# Nanobody recognition of a putative pre-16S rRNA nuclease

Target, a bacterial putative pre-16S rRNA nuclease: MSRIEIDEFIKNLNKDAVLLCLDVGTKTIGLATGNLTSYTGSSLKTIRRTKFSLDYKALNDVIEDFNITALVIGYPLNMDGTENRQCQSVRDFARELENRGLRLPYLFWDERLSTDSVDRYLDESVSKRKAKEKGIVDAFAAQLILERVLNVIQEKHIA

Starting nanobody, numbered sequentially along the chain: DVQLVESGGGLVHPGGSLRLSCAASGRTFSTYAIGWFRQAPGKDREFVAAIFPYGDNAYYADSVQGRFTISRDNDKNSVYLQMNSLKPEDTAVYYCAASRVIIDLYLGVGKIYWGRGTQVTVSS

Backbone model:
Amino acid sequence: MSRIEIDEFIKNLNKDAVLLCLDVGTKTIGLATGNLTSYTGSSLKTIRRTKFSLDYKALNDVIEDFNITALVIGYPLNMDGTENRQCQSVRDFARELENRGLRLPYLFWDERLSTDSVDRYLDESVSKRKAKEKGIVDAFAAQLILERVLNVIQEKHIA
Amino acid sequence: DVQLVESGGGLVHPGGSLRLSCAASGRTFSTYAIGWFRQAPGKDREFVAAIFPYGDNAYYADSVQGRFTISRDNDKNSVYLQMNSLKPEDTAVYYCAASRVIIDLYLGVGKIYWGRGTQVTVSS
Repeated sequence: MSRIEIDEFIKNLNKDAVLLCLDVGTKTIGLATGNLTSYTGSSLKTIRRTKFSLDYKALNDVIEDFNITALVIGYPLNMDGTENRQCQSVRDFARELENRGLRLPYLFWDERLSTDSVDRYLDESVSKRKAKEKGIVDAFAAQLILERVLNVIQEKHIA
Repeated sequence: DVQLVESGGGLVHPGGSLRLSCAASGRTFSTYAIGWFRQAPGKDREFVAAIFPYGDNAYYADSVQGRFTISRDNDKNSVYLQMNSLKPEDTAVYYCAASRVIIDLYLGVGKIYWGRGTQVTVSS
């Protein structure tokens, strides 16, 4: 199991694949799931991070309970396409997953456009309540990332 | 499509408790986030609580935090709202709502399947 590119990722999927998308943050991990039947995602849960061993257990429970077969991990590039400290943190997180024995194929996915979509969805009147609702926003971000990947998969499978 | 039917509403004195139920039928319930909204006479419908499809992630409006608890039983396609320490300002029609998009429930926008509502009245 290792990081792979979108074309290799798609090539290794079968029609029964179930994807899990991770939006890995400092304090939370947003999760969304989807499959290759409807090509739509669902916001699934947000893990509140404490330490990696507990984060891993929570993630593994989801993987087992939903029979996840592949991962999509958001990759927080700068808008100019360059990498940053958050990108390194995401790579480190994926390495720790591998070190703990996770064997699923995974894809890093550029989340720059998904971030803009989240901001447009939130409006001024609702944001007053929203600091404590970050878990909802993070799960929604994961869903948007996943739906973009599902659209790409759908286009390549159909075309 | 998901069809939702609320039950458990009624009249209760201040400080009392009620438990609302939302039964779902139709498509796969386990991938839908479920929420509760309420609408008092003359006011806009407002968010009360929501629960993610998996695990125990639940979110509450400030006005009900600590008094209300949302839970779900996917085997029974049901969601519950335990309402404790009820106040007169909790009087409203309570609606169950479902969406594949948790933030849409939170904001009250987008593709949401609504129940028909159940009346809760808190009066001396």

All structures and effects described here are computed predictions, and no binding has been measured.

## Trial 1

Swapping the nanobody's glycine 55 to serine, in CDR2, makes predicted binding much weaker. Gly55 only grazes target Lys45, yet the variant cannot be placed reliably. The loop may need glycine's small size or backbone freedom, so the starting design remains the baseline.

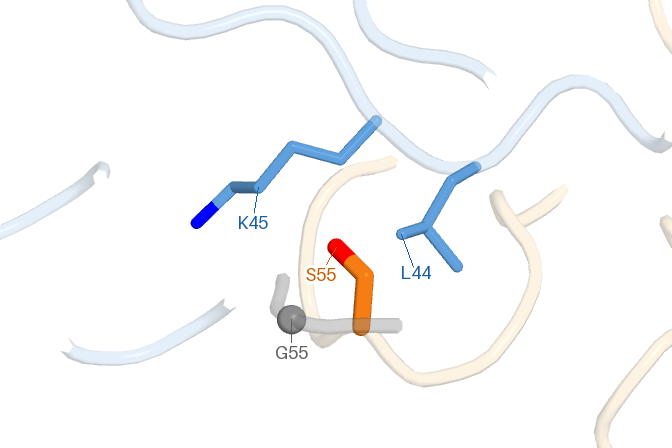
Glycine 55 to serine, overlaid on the earlier pose near target Leu44 and Lys45, with the old side chain gray, the new one orange and target residues blue. Here and below, any dashes link polar atoms that lie close in one sampled model; only those that persist from model to model count as bonds in the text.

## Trial 2

Tyrosine 54 to phenylalanine, asparagine 57 to glycine and valine 109 to isoleucine together leave predicted binding much weaker. The first two swaps remove groups that hydrogen-bond to target Asp65 and the Thr46 backbone, while Val109 hardly reaches target Tyr121. With no dependable structure, the cause stays open.

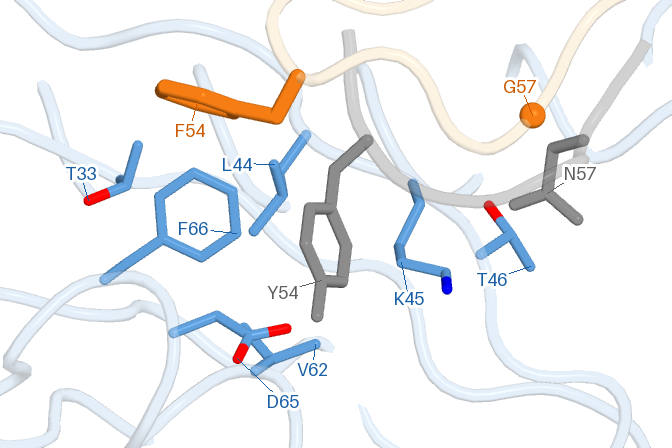
Tyrosine 54 to phenylalanine and asparagine 57 to glycine, near target Leu44, Thr46 and Asp65.

## Trial 3

Predicted binding is much weaker with asparagine 57 to threonine, arginine 100 to tyrosine and aspartate 104 to glutamate. The original residues hydrogen-bond to the target: Asn57 to Thr46, Arg100 to Gly41 and Ser43, and Asp104 to Tyr121. Such bonds are sensitive to geometry, but the variant's placement is too uncertain to show which suffer.

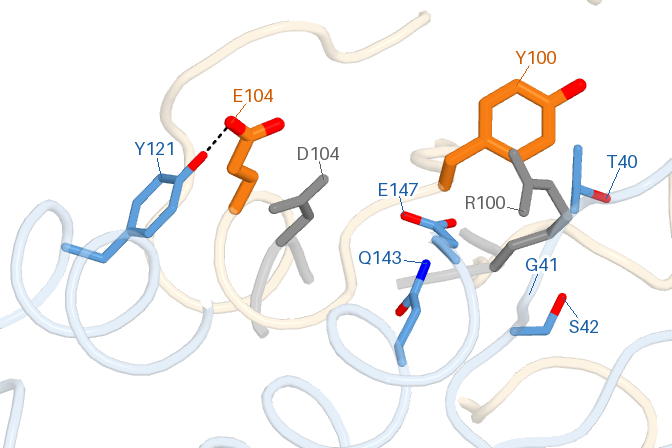
Arginine 100 to tyrosine and aspartate 104 to glutamate, near target Gly41, Ser42 and Tyr121.

## Trial 4

Combining phenylalanine 52 to glutamate with arginine 100 to histidine gives much weaker predicted binding. No clear arrangement emerges. Phe52, in CDR2, lies against target Leu44, Lys45, Ile136 and Ala139, a largely nonpolar patch where burying a charge would probably be costly. Shortening Arg100 may also contribute.

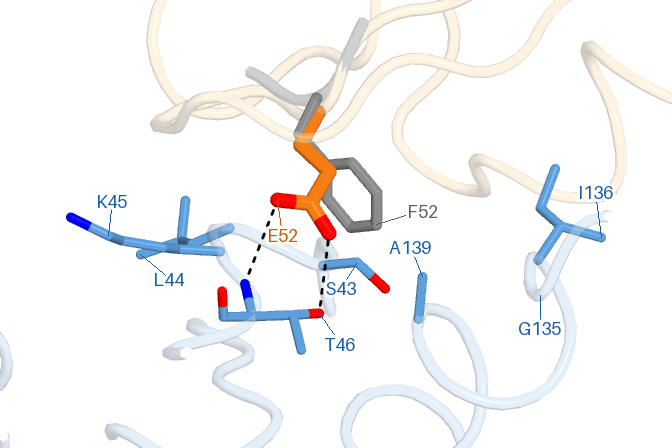
Phenylalanine 52 to glutamate, near target Leu44, Ile136 and Ala139.

## Trial 5

With proline 53 to valine, predicted binding is weaker. Pro53 rests against Ser43 and Leu44 on a target strand, and the variant has no trustworthy fit. Valine is similar in size, which suggests that proline's restraint on the backbone matters.

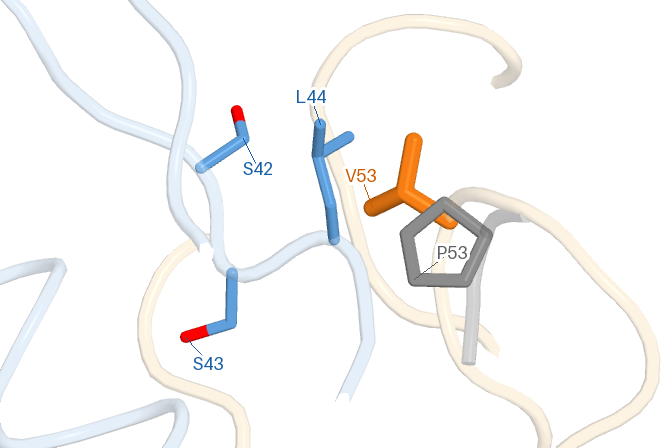
Proline 53 to valine, beside target Ser43 and Leu44.

## Trial 6

Phenylalanine 52 to isoleucine also yields weaker predicted binding. The complex is again poorly defined. Nonpolar character alone seems insufficient: a branched side chain may not span the gap between the target's Leu44 strand and Ile136 helix as the flat ring does.

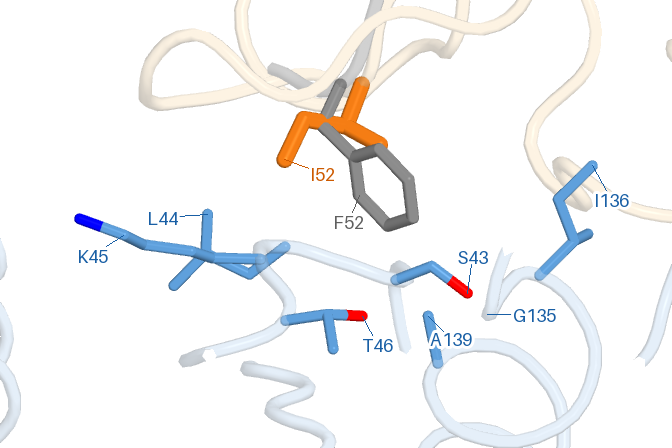
Phenylalanine 52 to isoleucine, near target Leu44, Lys45, Ile136 and Ala139.

## Trial 7

Predicted binding becomes weaker on swapping tyrosine 106 to aspartate in CDR3. The ring contacts target Val126, Lys130, Glu133 and Ile136. Aspartate offers less surface and could repel that glutamate, although there is no reliable model to confirm this.

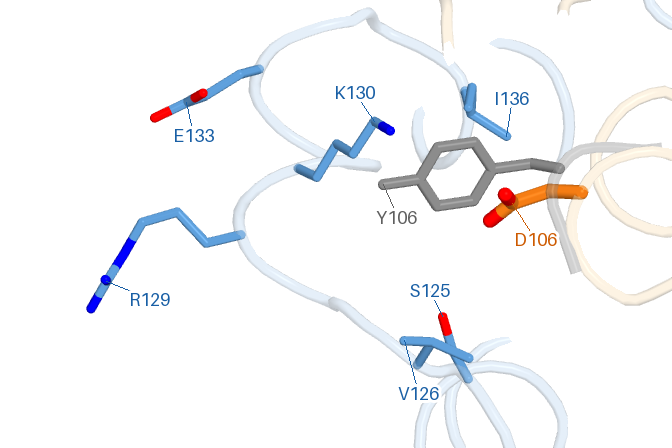
Tyrosine 106 to aspartate, near target Val126, Lys130, Glu133 and Ile136.

## Trial 8

Tyrosine 54 to phenylalanine with leucine 107 to isoleucine probably makes predicted binding weaker. Phe54 keeps the backbone hydrogen bond to target Leu44 but loses packing there, along with the bond to Asp65. Ile107 retains target Tyr121 but loses Val126. Either swap could be responsible, and the baseline stands.

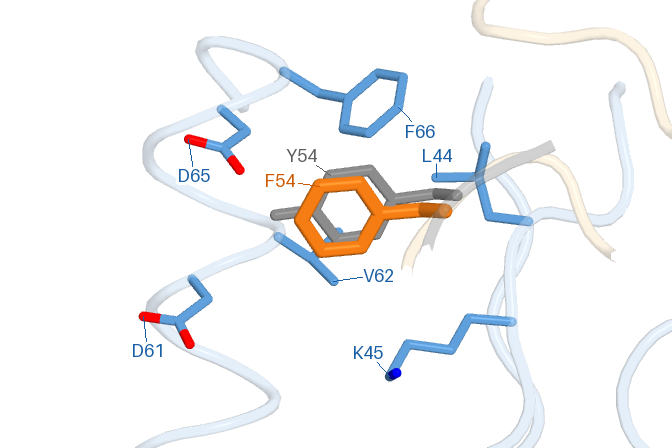
Tyrosine 54 to phenylalanine, near target Leu44, Val62, Asp65 and Phe66.

## Trial 9

Swapping tyrosine 54 to alanine makes predicted binding stronger. Ala54 gives up target Val62 and Asp65, while keeping the backbone bond to Leu44 and contact with Lys45 and Phe66. The bond to Asp65 is therefore dispensable. The contacts do not explain the gain, though a small side chain may let CDR2 settle more easily against the strand. Ala54 enters the baseline.

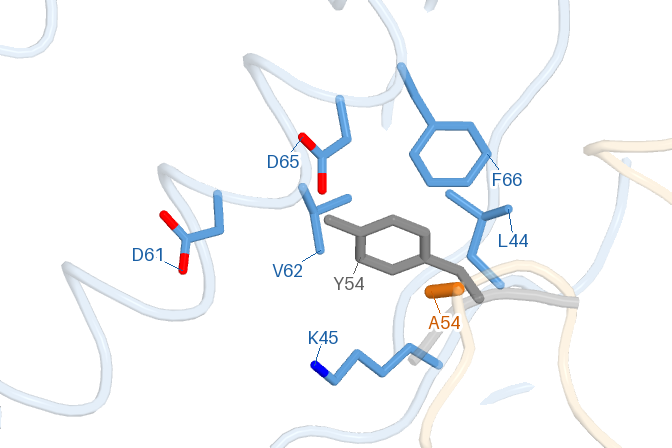
Tyrosine 54 to alanine, near target Leu44, Lys45, Asp65 and Phe66.

## Trial 10

Aspartate 104 to glycine results in weaker predicted binding. The hydrogen bond to target Tyr121 disappears, and the nanobody's Ile102 also loses target Ser43 and Ile136. Asp104 may thus help hold the neighboring stretch of CDR3 in position.

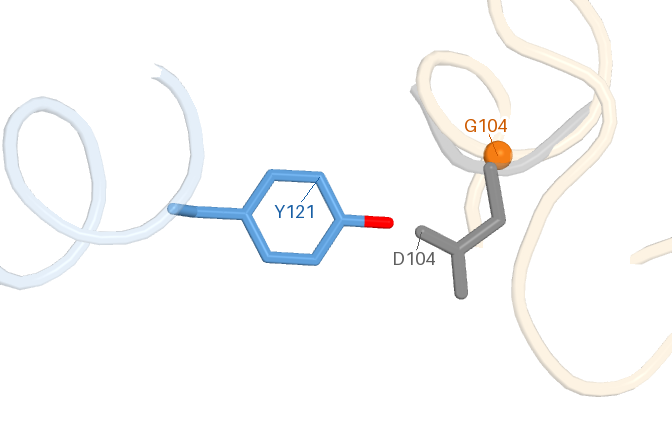
Aspartate 104 to glycine, beside target Tyr121.

## Trial 11

Predicted binding is much weaker after tyrosine 59 to leucine, arginine 100 to leucine and isoleucine 103 to proline. Leu59 keeps target Ile136 but loses the hydrogen bond to the Lys134 backbone. Leu100 touches target Ser42 but lacks the backbone pairing with Ser43, and Pro103 no longer reaches target Leu122. Any of these losses could matter.

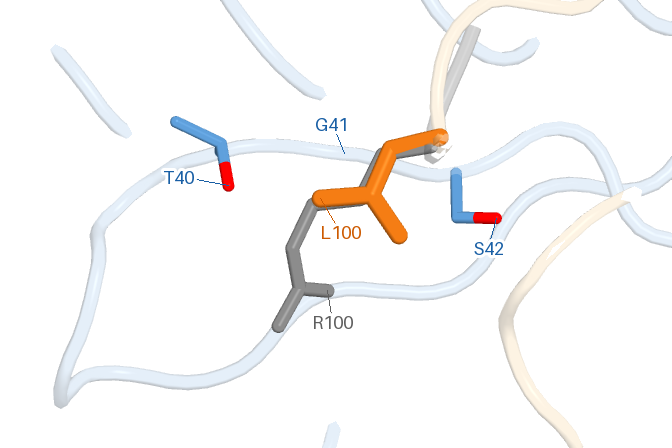
Arginine 100 to leucine, near target Thr40, Gly41 and Ser42.

## Trial 12

Together, asparagine 57 to aspartate and valine 109 to lysine give stronger predicted binding. Asp57 loses the hydrogen bond to target Thr46. The longer Lys109, however, lies against target Tyr121 and forms a salt bridge with Glu124. That charge pairing is a plausible source of the gain, although neither swap is tested alone. Both join the baseline.

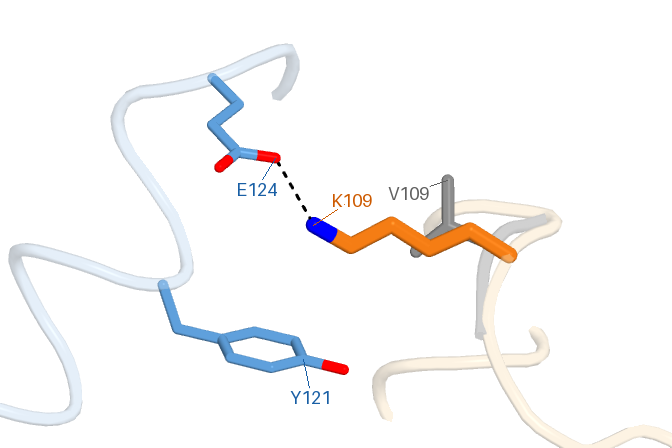
Valine 109 to lysine, near target Tyr121 and Glu124.

## Trial 13

Aspartate 57 to serine, aspartate 104 to proline and tyrosine 106 to threonine make predicted binding much weaker. Ser57 and Pro104 have no lasting contact with the target, so the bond to its Tyr121 is gone. Thr106 merely brushes target Val126, whereas tyrosine also covers Ala131, Lys134 and Ile136. Both CDR3 losses echo earlier single swaps.

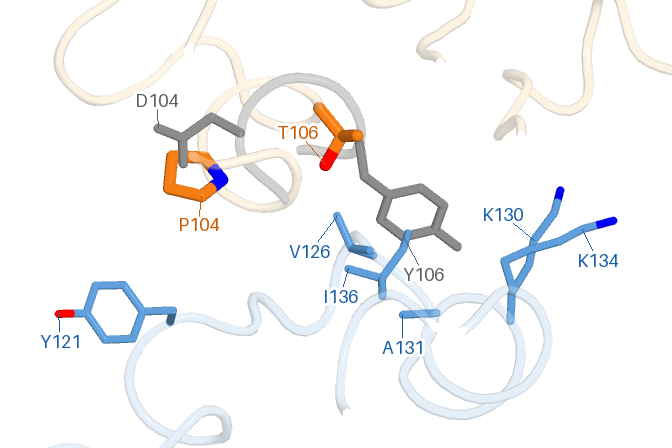
Tyrosine 106 to threonine and aspartate 104 to proline, near target Tyr121, Val126 and Ile136.

## Trial 14

With threonine 31 to alanine and arginine 100 to tyrosine, predicted binding is weaker. Ala31, in CDR1, gains a backbone bond to target Ser42 but loses Thr33 and Phe66. Tyr100 keeps its pairing with target Ser43 and adds contacts with Thr40 and Gln143. These additions may not repay the lost CDR1 packing, or arginine itself may matter.

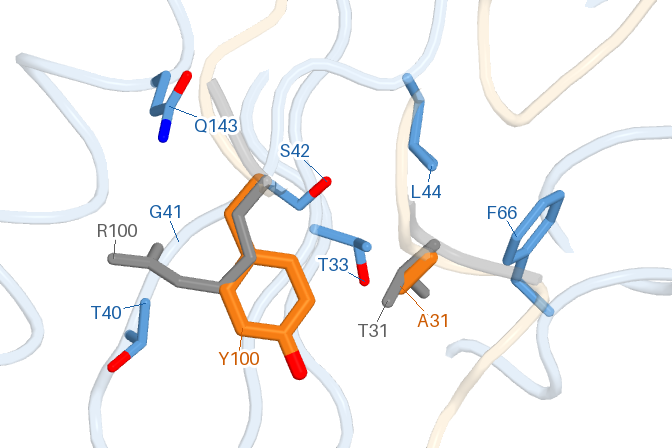
Arginine 100 to tyrosine and threonine 31 to alanine, near target Thr33, Ser42, Phe66 and Gln143.

## Trial 15

Much weaker predicted binding follows isoleucine 102 to tryptophan with tyrosine 106 to aspartate. The variant finds no convincing position. Asp106 is already unfavorable alone in trial 7, and tryptophan may be too bulky for Ile102's place between target Ser43 and Ile136.

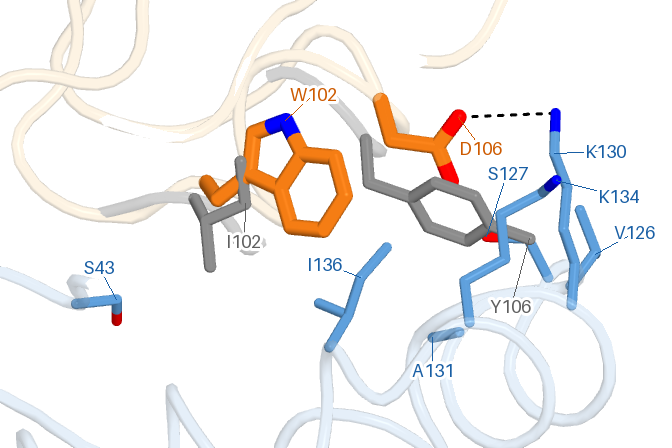
Tyrosine 106 to aspartate and isoleucine 102 to tryptophan, near target Ser43, Val126 and Ile136.

## Trial 16

Predicted binding is stronger with valine 101 to asparagine. Both residues contact target Phe140, so the local contacts do not explain the difference. Elsewhere, the nanobody's Lys109 gains a hydrogen bond to the target's Tyr121 backbone and Ile102 leaves target Ser43, suggesting a shift in CDR3. The baseline takes on Asn101.

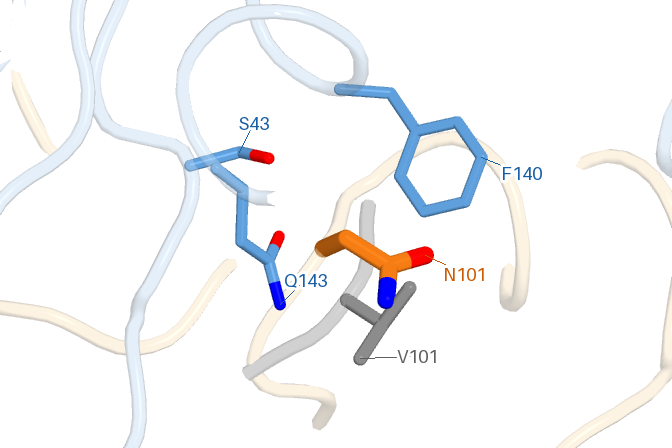
Valine 101 to asparagine, near target Ser43, Phe140 and Gln143.

## Trial 17

Threonine 31 to isoleucine, isoleucine 102 to leucine and isoleucine 103 to leucine jointly make predicted binding stronger. Ile31 keeps target Phe66 and trades Thr33 and Leu44 for Ser42. Leu102 stays against target Ile136, while Leu103 adds Tyr121 to its contacts with Leu122, Ile136 and Phe140. Leucine's different branching may suit this hydrophobic patch, but no swap is isolated. All three are kept.

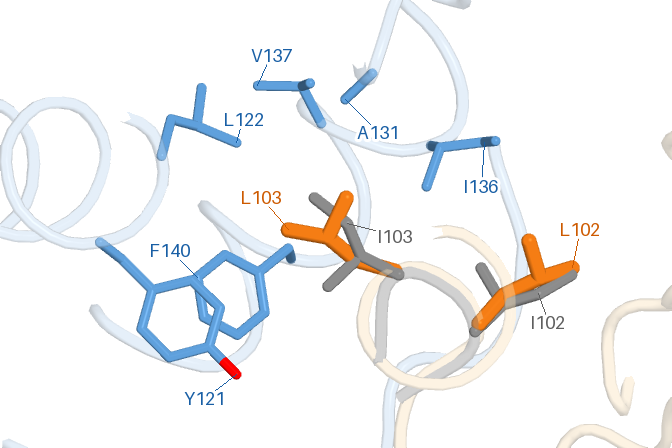
Isoleucines 102 and 103 to leucine, near target Tyr121, Leu122, Ile136 and Phe140.

## The resulting design

The best design overall carries Ile31, Ala54, Asp57, Asn101, Leu102, Leu103 and Lys109. Its interface is modelled with confidence, and its predicted binding is much stronger than at the start.

Final nanobody: DVQLVESGGGLVHPGGSLRLSCAASGRTFSIYAIGWFRQAPGKDREFVAAIFPAGDDAYYADSVQGRFTISRDNDKNSVYLQMNSLKPEDTAVYYCAASRNLLDLYLGKGKIYWGRGTQVTVSS

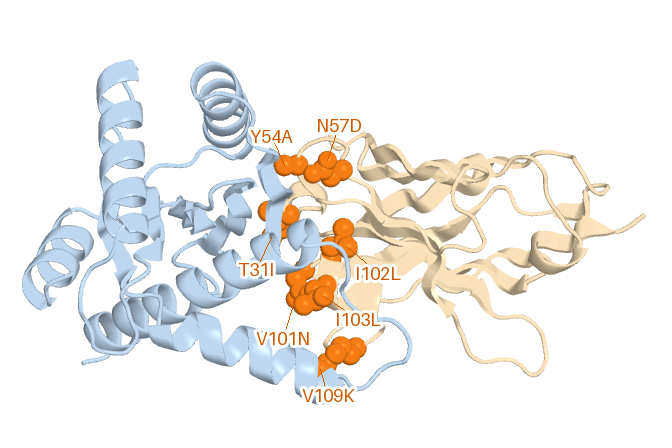
The final complex, with the target pale blue, the nanobody pale orange and side chains that differ from the start as orange spheres.

## What the target favors

Along the target's Ser42 to Lys45 strand, the predictions favor backbone hydrogen bonds from nanobody positions 54 and 100. CDR2 does best with aromatic Phe52, rigid Pro53, small Ala54 and Gly55. Nearby, nonpolar Ile31 meets target Phe66. Every variant lacking Arg100 fares worse, though each carries other swaps too.

On the target's helices, the predictions favor medium-sized aliphatic residues at nanobody positions 102 and 103, against Ile136 and the patch it forms with Tyr121, Leu122 and Phe140. The nanobody's aromatic Tyr59 and Tyr106 also flank that isoleucine. Polar residues complete the interface: Asn101 beside target Phe140, Asp104 bonded to target Tyr121, and Lys109, which finally bonds to target Ser125.

The predictions argue against replacing the rings at nanobody positions 52 and 106 with smaller or acidic side chains, altering Pro53 or Gly55, or removing Asp104's hydrogen bond. Tryptophan at 102 and proline at 103 are also suspect, though seen only in combinations. More contact is not always favored, as the gain from trimming position 54 shows.